# Fitting an antibody Fv to an anti-sigma factor antagonist

The surface this antibody covers is made of helices and neighbouring loops, where hydrophobic side chains lie among charged and polar ones. It belongs to an anti-sigma factor antagonist from an Armatimonadota bacterium. Every structure and every change in binding described here comes from computation, with no measurement behind it.

Target sequence: MLKTRPRSPLLEVRTWEREEGTYLVECSGEVDIETAPRFRAALDEGLRPGTRRLVLDLRRVNFIDSVGVGHIVAVYKRLPPGARLRICTRNQHIRLLLEIAGLNGLSSVHDELDDALQAPA

Starting Fv: VH: EVQLLESGGGLVQPGGSLRLTCATSGFTFDLVLMSWVRQAPGKGLEWVSSYTGLLDSTYYADSVKGRFTISRDNSKSTLSLHMNSLRAEDSALYFCAKAFVDPVTGRLHDSWGQGTLVTVSS VL: DIQMTQSPSTLSASVGDRVTITCRASQSVSSYLAWYQQKPGKAPKLLIYTASSLASGVPSRFSGSGSGTEFTLTISSLQPDDFATYYCQHSGSFPYTFGQGTKVEIK

Antibody residues are marked HC for the heavy chain or LC for the light chain, and unmarked residues belong to the target. Numbering runs sequentially along each chain. Each candidate is built on, and compared with, the working design, meaning the best one so far.

Candidate 1. What happens with HC L55->F, LC S31->Y and LC F94->R together? Prediction: The modelled interface deteriorates sharply. In the starting design, HC L55 in CDR-H2 rests against V73, G102 and L106, while the two LC residues only graze the target. The candidate has no reliable bound structure, so its contacts cannot show which replacement is responsible.

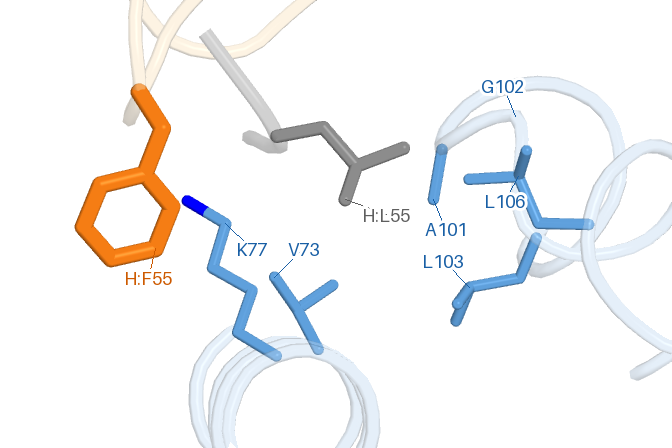
HC L55->F near V73, G102 and L106, overlaid on the earlier design's pose, with the old side chain gray, the new one orange and target residues blue. Dashes in these pictures mark polar contacts in a single prediction; the text follows the consensus of the predictions, so the two can differ.

Candidate 2. What does HC D110->F do in CDR-H3? Prediction: It improves the modelled interface and joins the working design. Neither side chain makes a lasting target contact here, but the backbone of HC L54 gains a hydrogen bond to K77. The benefit may be indirect, perhaps from removing a charge beside a hydrophobic part of the interface.

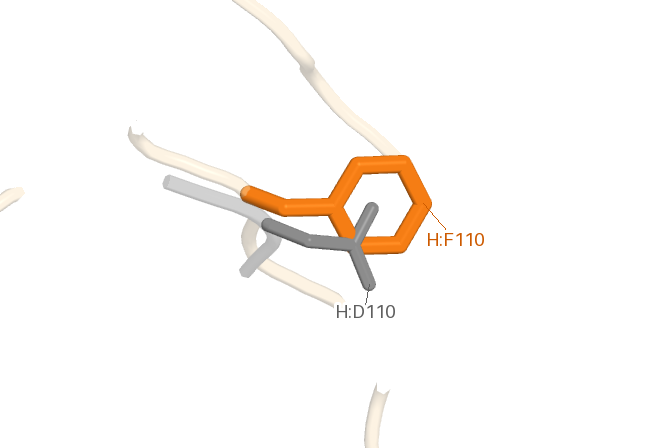
HC D110->F, with no target residue close enough to be drawn.

Candidate 3. How do HC L55->Y and LC Y32->W fare as a pair? Prediction: The modelled interface deteriorates. HC Y55 keeps V73 but trades Y76, G102 and L106 for A74 and K77. The hydrogen bond to K77 passes from HC L54 to HC S57. In CDR-L1, tryptophan preserves the tyrosine's packing and adds V109, but loses its hydrogen bond to the R95 backbone. Either larger ring could be the poorer fit.

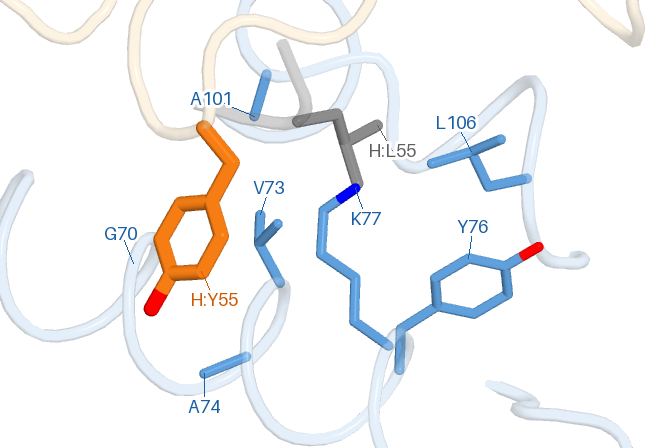
HC L55->Y among V73, A74, Y76, K77 and L106.

Candidate 4. What about LC S31->L with LC G92->N? Prediction: This pair makes the modelled interface deteriorate. Both positions, in CDR-L1 and CDR-L3 respectively, only skim the target before and after, while LC Y32 loses its hydrogen bond to the R95 backbone. The added bulk may disturb these loops without supplying useful packing.

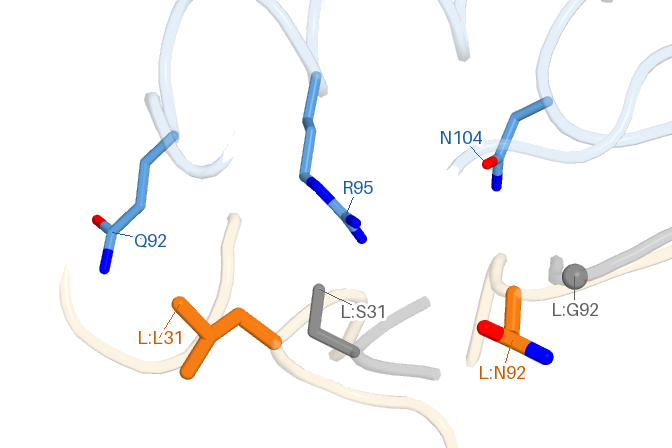
LC G92->N and LC S31->L beside Q92, R95 and N104.

Candidate 5. What is the effect of HC L33->E in CDR-H1? Prediction: The modelled interface holds about level, and the leucine stays. Glutamate still lies against I100 but brings its negative charge close to E99. New packing elsewhere, including HC L31 on V69 and HC L108 on H93, may offset the repulsion.

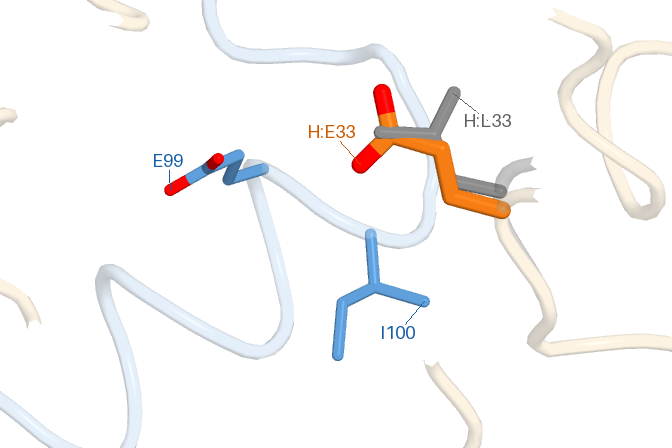
HC L33->E next to E99 and I100.

Candidate 6. Where do HC L55->H and LC G92->N lead? Prediction: To a modelled interface that deteriorates. Histidine touches V73 and K77 and hydrogen bonds to the A101 backbone, but gives up the leucine's contacts with Y76, G102 and L106. LC position 92 remains at the margin. Lost hydrophobic packing is a plausible cause, although LC G92->N also appears in candidate 4 and may contribute.

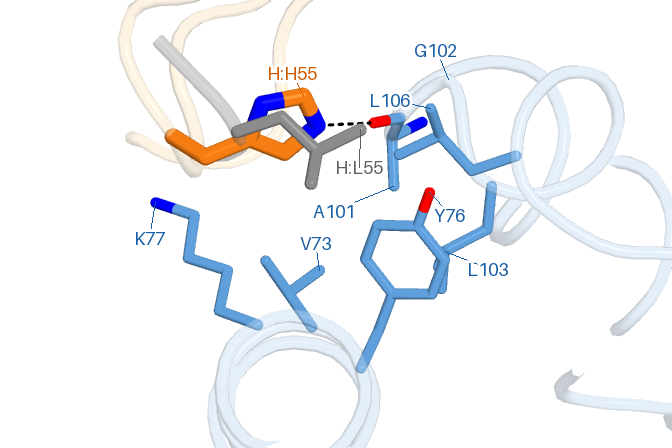
HC L55->H with V73, Y76, K77, A101, G102 and L106.

Candidate 7. How does the Fv respond to HC H109->K and LC S91->N? Prediction: The modelled interface improves, and both replacements carry forward. HC position 109 in CDR-H3 has no stable target contact either way. In CDR-L3, asparagine only brushes E99, whereas serine hydrogen bonds to both E99 and N104. LC Y32 loses contacts too. Meanwhile, HC L31 gains packing on V69, HC T52 on G102 and HC L55 on K77. The Fv may be settling toward its HC side, but the contacts do not clearly explain the gain.

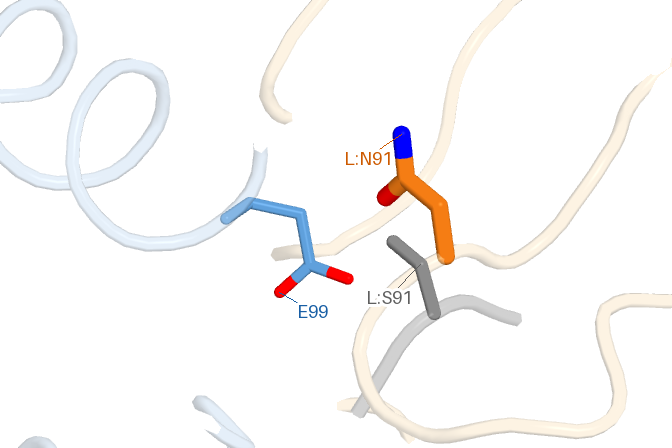
LC S91->N beside E99.

Candidate 8. What does HC V32->T do by itself? Prediction: The modelled interface deteriorates. This CDR-H1 position makes only glancing contact with I100 as either residue, and CDR-H2 even gains backbone hydrogen bonds to I100 and A101. The contacts leave the result unexplained, though a polar hydroxyl might affect the loop's own packing.

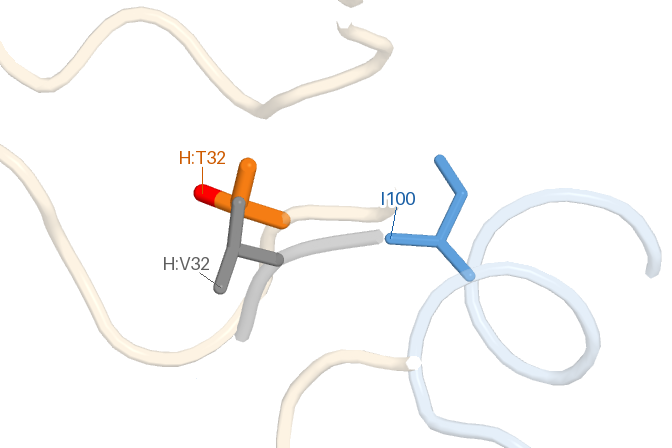
HC V32->T near I100.

Candidate 9. What follows from combining HC L31->Q, HC L55->Y and LC G92->S? Prediction: The modelled interface deteriorates severely, and no trustworthy binding pose emerges. In the working design, HC L31 covers S66, V69, I100 and A101, HC L55 lies on V73, Y76, K77 and G102, and LC G92 forms backbone hydrogen bonds with G105 and L106. A polar amide, a larger ring or the loss of glycine's flexibility could each disturb these contacts.

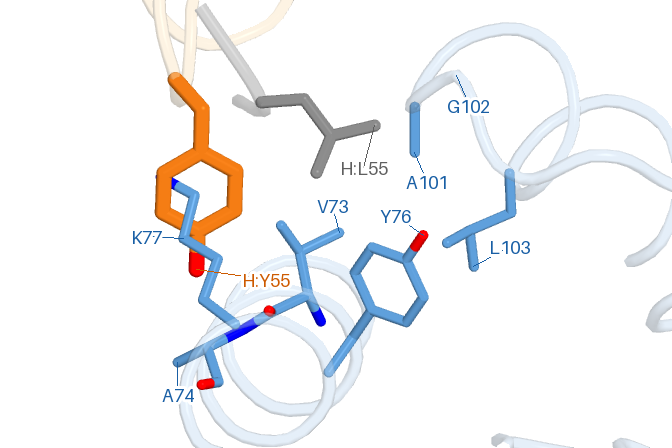
HC L55->Y overlaid on the earlier design's pose, near V73, Y76, K77 and G102.

Candidate 10. What do HC F29->S, HC V32->T and HC A99->K do together? Prediction: They improve the modelled interface, and all three enter the working design. In CDR-H3, HC K99 keeps the alanine's contact with I100 and adds a salt bridge to E99. Lysine suits this spot because its hydrocarbon stem can pack while its charged tip reaches the acid. HC position 29 stays off the target, and HC position 32 still grazes I100. The salt bridge is the likeliest explanation, especially as HC V32->T is unfavorable alone, but the lysine is never tested separately.

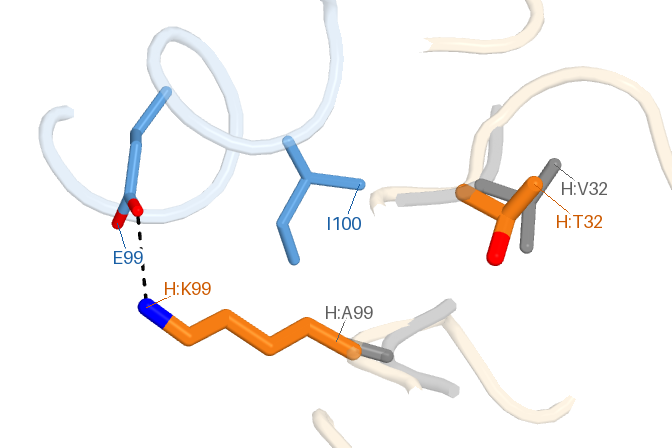
HC A99->K and HC V32->T with E99 and I100.

Candidate 11. How does the trio HC L33->I, HC T52->K and HC L54->Y perform? Prediction: The modelled interface deteriorates greatly. The replaced positions keep their contacts, with HC K52 adding a hydrogen bond to the G102 backbone and HC Y54 reaching G70. However, HC L55 comes off V73 and K77, and LC Y96 no longer presses against E99. Extra bulk in CDR-H2 may be displacing its neighbours.

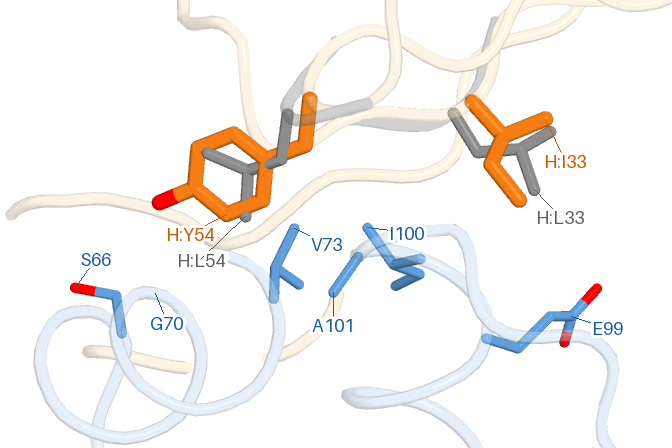
HC L54->Y and HC L33->I with G70, V73, E99, I100 and A101.

Candidate 12. What comes of LC S53->R plus LC Y96->P? Prediction: Here the modelled interface deteriorates. LC S53 in CDR-L2 hydrogen bonds to Q92, and LC Y96 in CDR-L3 both packs and hydrogen bonds with E99. Neither new residue maintains contact with the target. Losing these well-placed hydroxyls probably matters, and proline may also constrain its loop.

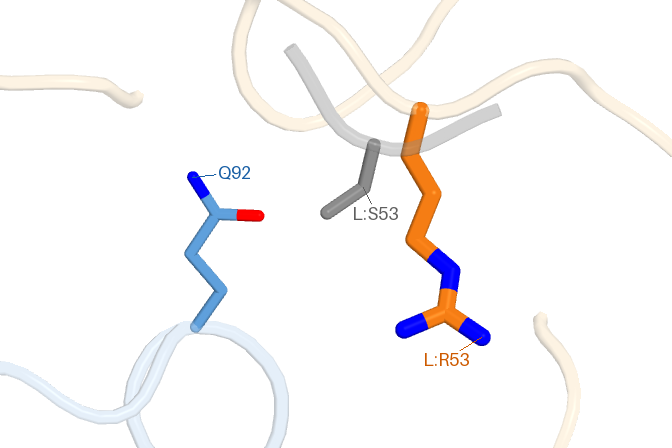
LC S53->R near Q92.

Candidate 13. What if LC Y32->L is paired with LC T50->E? Prediction: The modelled interface deteriorates by a wide margin. Tyrosine lies against R95 and G105, while leucine scarcely reaches the surface, and LC S30 and LC S31 lose their hydrogen bonds to R95. In CDR-L2, glutamate retains the threonine's Q92 contacts and adds L96. The loosened hold on R95 seems the likelier problem, although a charge beside hydrophobic L96 may also be costly.

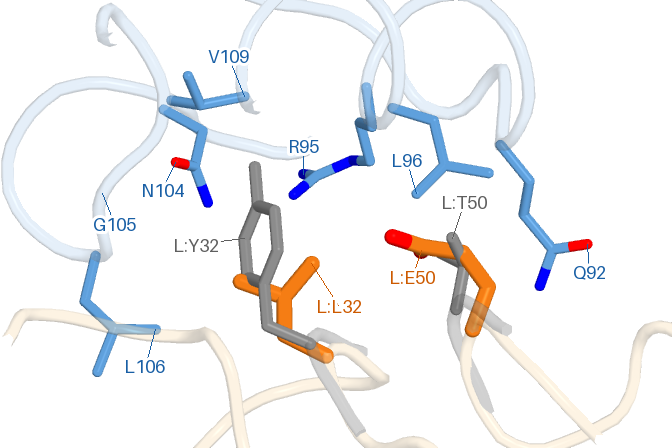
LC T50->E and LC Y32->L with Q92, R95, L96 and G105.

Candidate 14. How do HC L54->Y and LC Y49->N compare with the working design? Prediction: The modelled interface is essentially unchanged, so neither is adopted. HC Y54 keeps the leucine's contacts, extends over V69 and G70, and hydrogen bonds to the S66 backbone. At LC framework position 49, asparagine loses most of the tyrosine's contact with L96, and hydrogen bonds to R95 and Q92 disappear nearby. Gains and losses may cancel, which suggests that HC Y54 alone does not account for candidate 11.

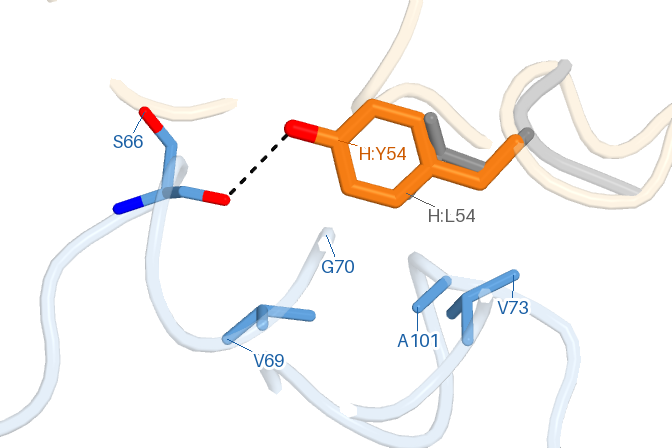
HC L54->Y with S66, V69, G70, V73 and A101.

Candidate 15. What does LC S93->N change in CDR-L3? Prediction: The modelled interface stays much the same, and serine remains. Asparagine rests against L106, where serine only skims N104 and L106. This extra contact at the edge appears to be worth little.

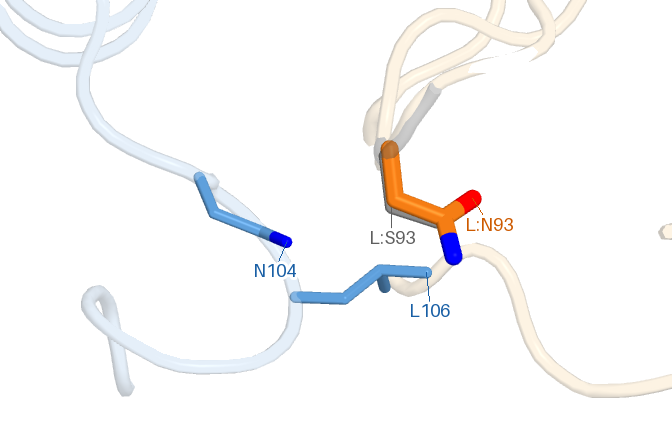
LC S93->N near N104 and L106.

Candidate 16. What results from HC L31->I, LC S31->Q and LC N91->L? Prediction: The modelled interface deteriorates steeply. Isoleucine keeps the leucine's contacts and adds V69 and L97. However, LC Q31 loses the serine's hydrogen bond to R95. LC N91 hydrogen bonds to E99 in the working design, and leucine drops that contact, bonding to N104 through its backbone instead. HC L54 also loses its bond to K77. The added hydrophobic packing apparently cannot make up for these polar losses.

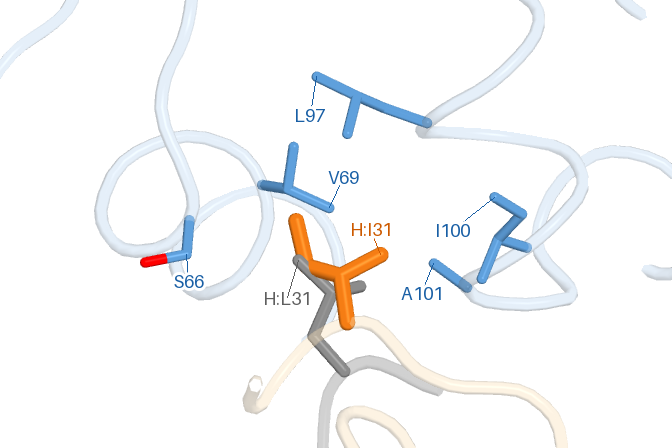
HC L31->I with S66, V69, L97, I100 and A101.

The best design overall is candidate 10, which carries HC F29->S, HC V32->T, HC A99->K, HC H109->K, HC D110->F and LC S91->N. Its modelled interface is confidently placed and improves greatly on the starting one.

Final Fv: VH: EVQLLESGGGLVQPGGSLRLTCATSGFTSDLTLMSWVRQAPGKGLEWVSSYTGLLDSTYYADSVKGRFTISRDNSKSTLSLHMNSLRAEDSALYFCAKKFVDPVTGRLKFSWGQGTLVTVSS VL: DIQMTQSPSTLSASVGDRVTITCRASQSVSSYLAWYQQKPGKAPKLLIYTASSLASGVPSRFSGSGSGTEFTLTISSLQPDDFATYYCQHNGSFPYTFGQGTKVEIK

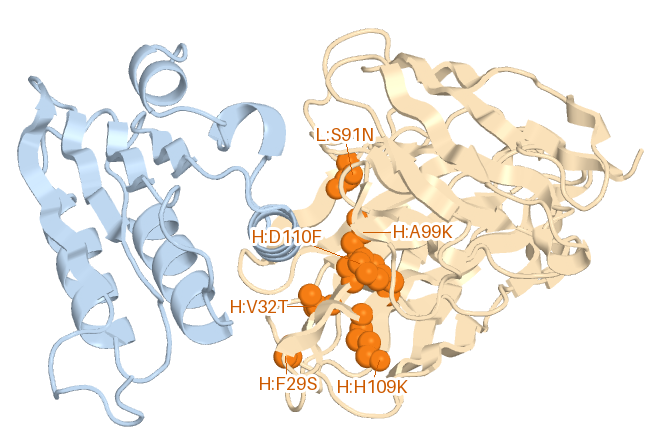
The final complex, with the target pale blue, the binder pale orange and side chains that differ from the start shown as orange spheres.

For this target, the predictions favor hydrophobic cover of the helices. HC L31 and HC L33 lie on I100, HC L54 and HC L55 on V73, and HC L108, HC F110 and LC Y49 on L96. Leucine looks best at HC position 55, since every candidate with a ring there fares worse, though always alongside other replacements. HC position 54 appears to have more room.

The predictions also favor giving polar target residues matching partners. E99 takes a positive charge from HC K99 and hydrogen bonds from LC N91 and LC Y96. R95 is met by the small hydroxyl side chains of LC S30 and LC S31 and the ring of LC Y32, while Q92 pairs with LC T50, LC S52 and LC S53. Glycine at LC position 92 sits backbone to backbone with G105 and L106. The changes to avoid, on these predictions, are those that crowd CDR-H2, add a side chain at that glycine, or give up the contacts with R95 and E99 for extra packing elsewhere.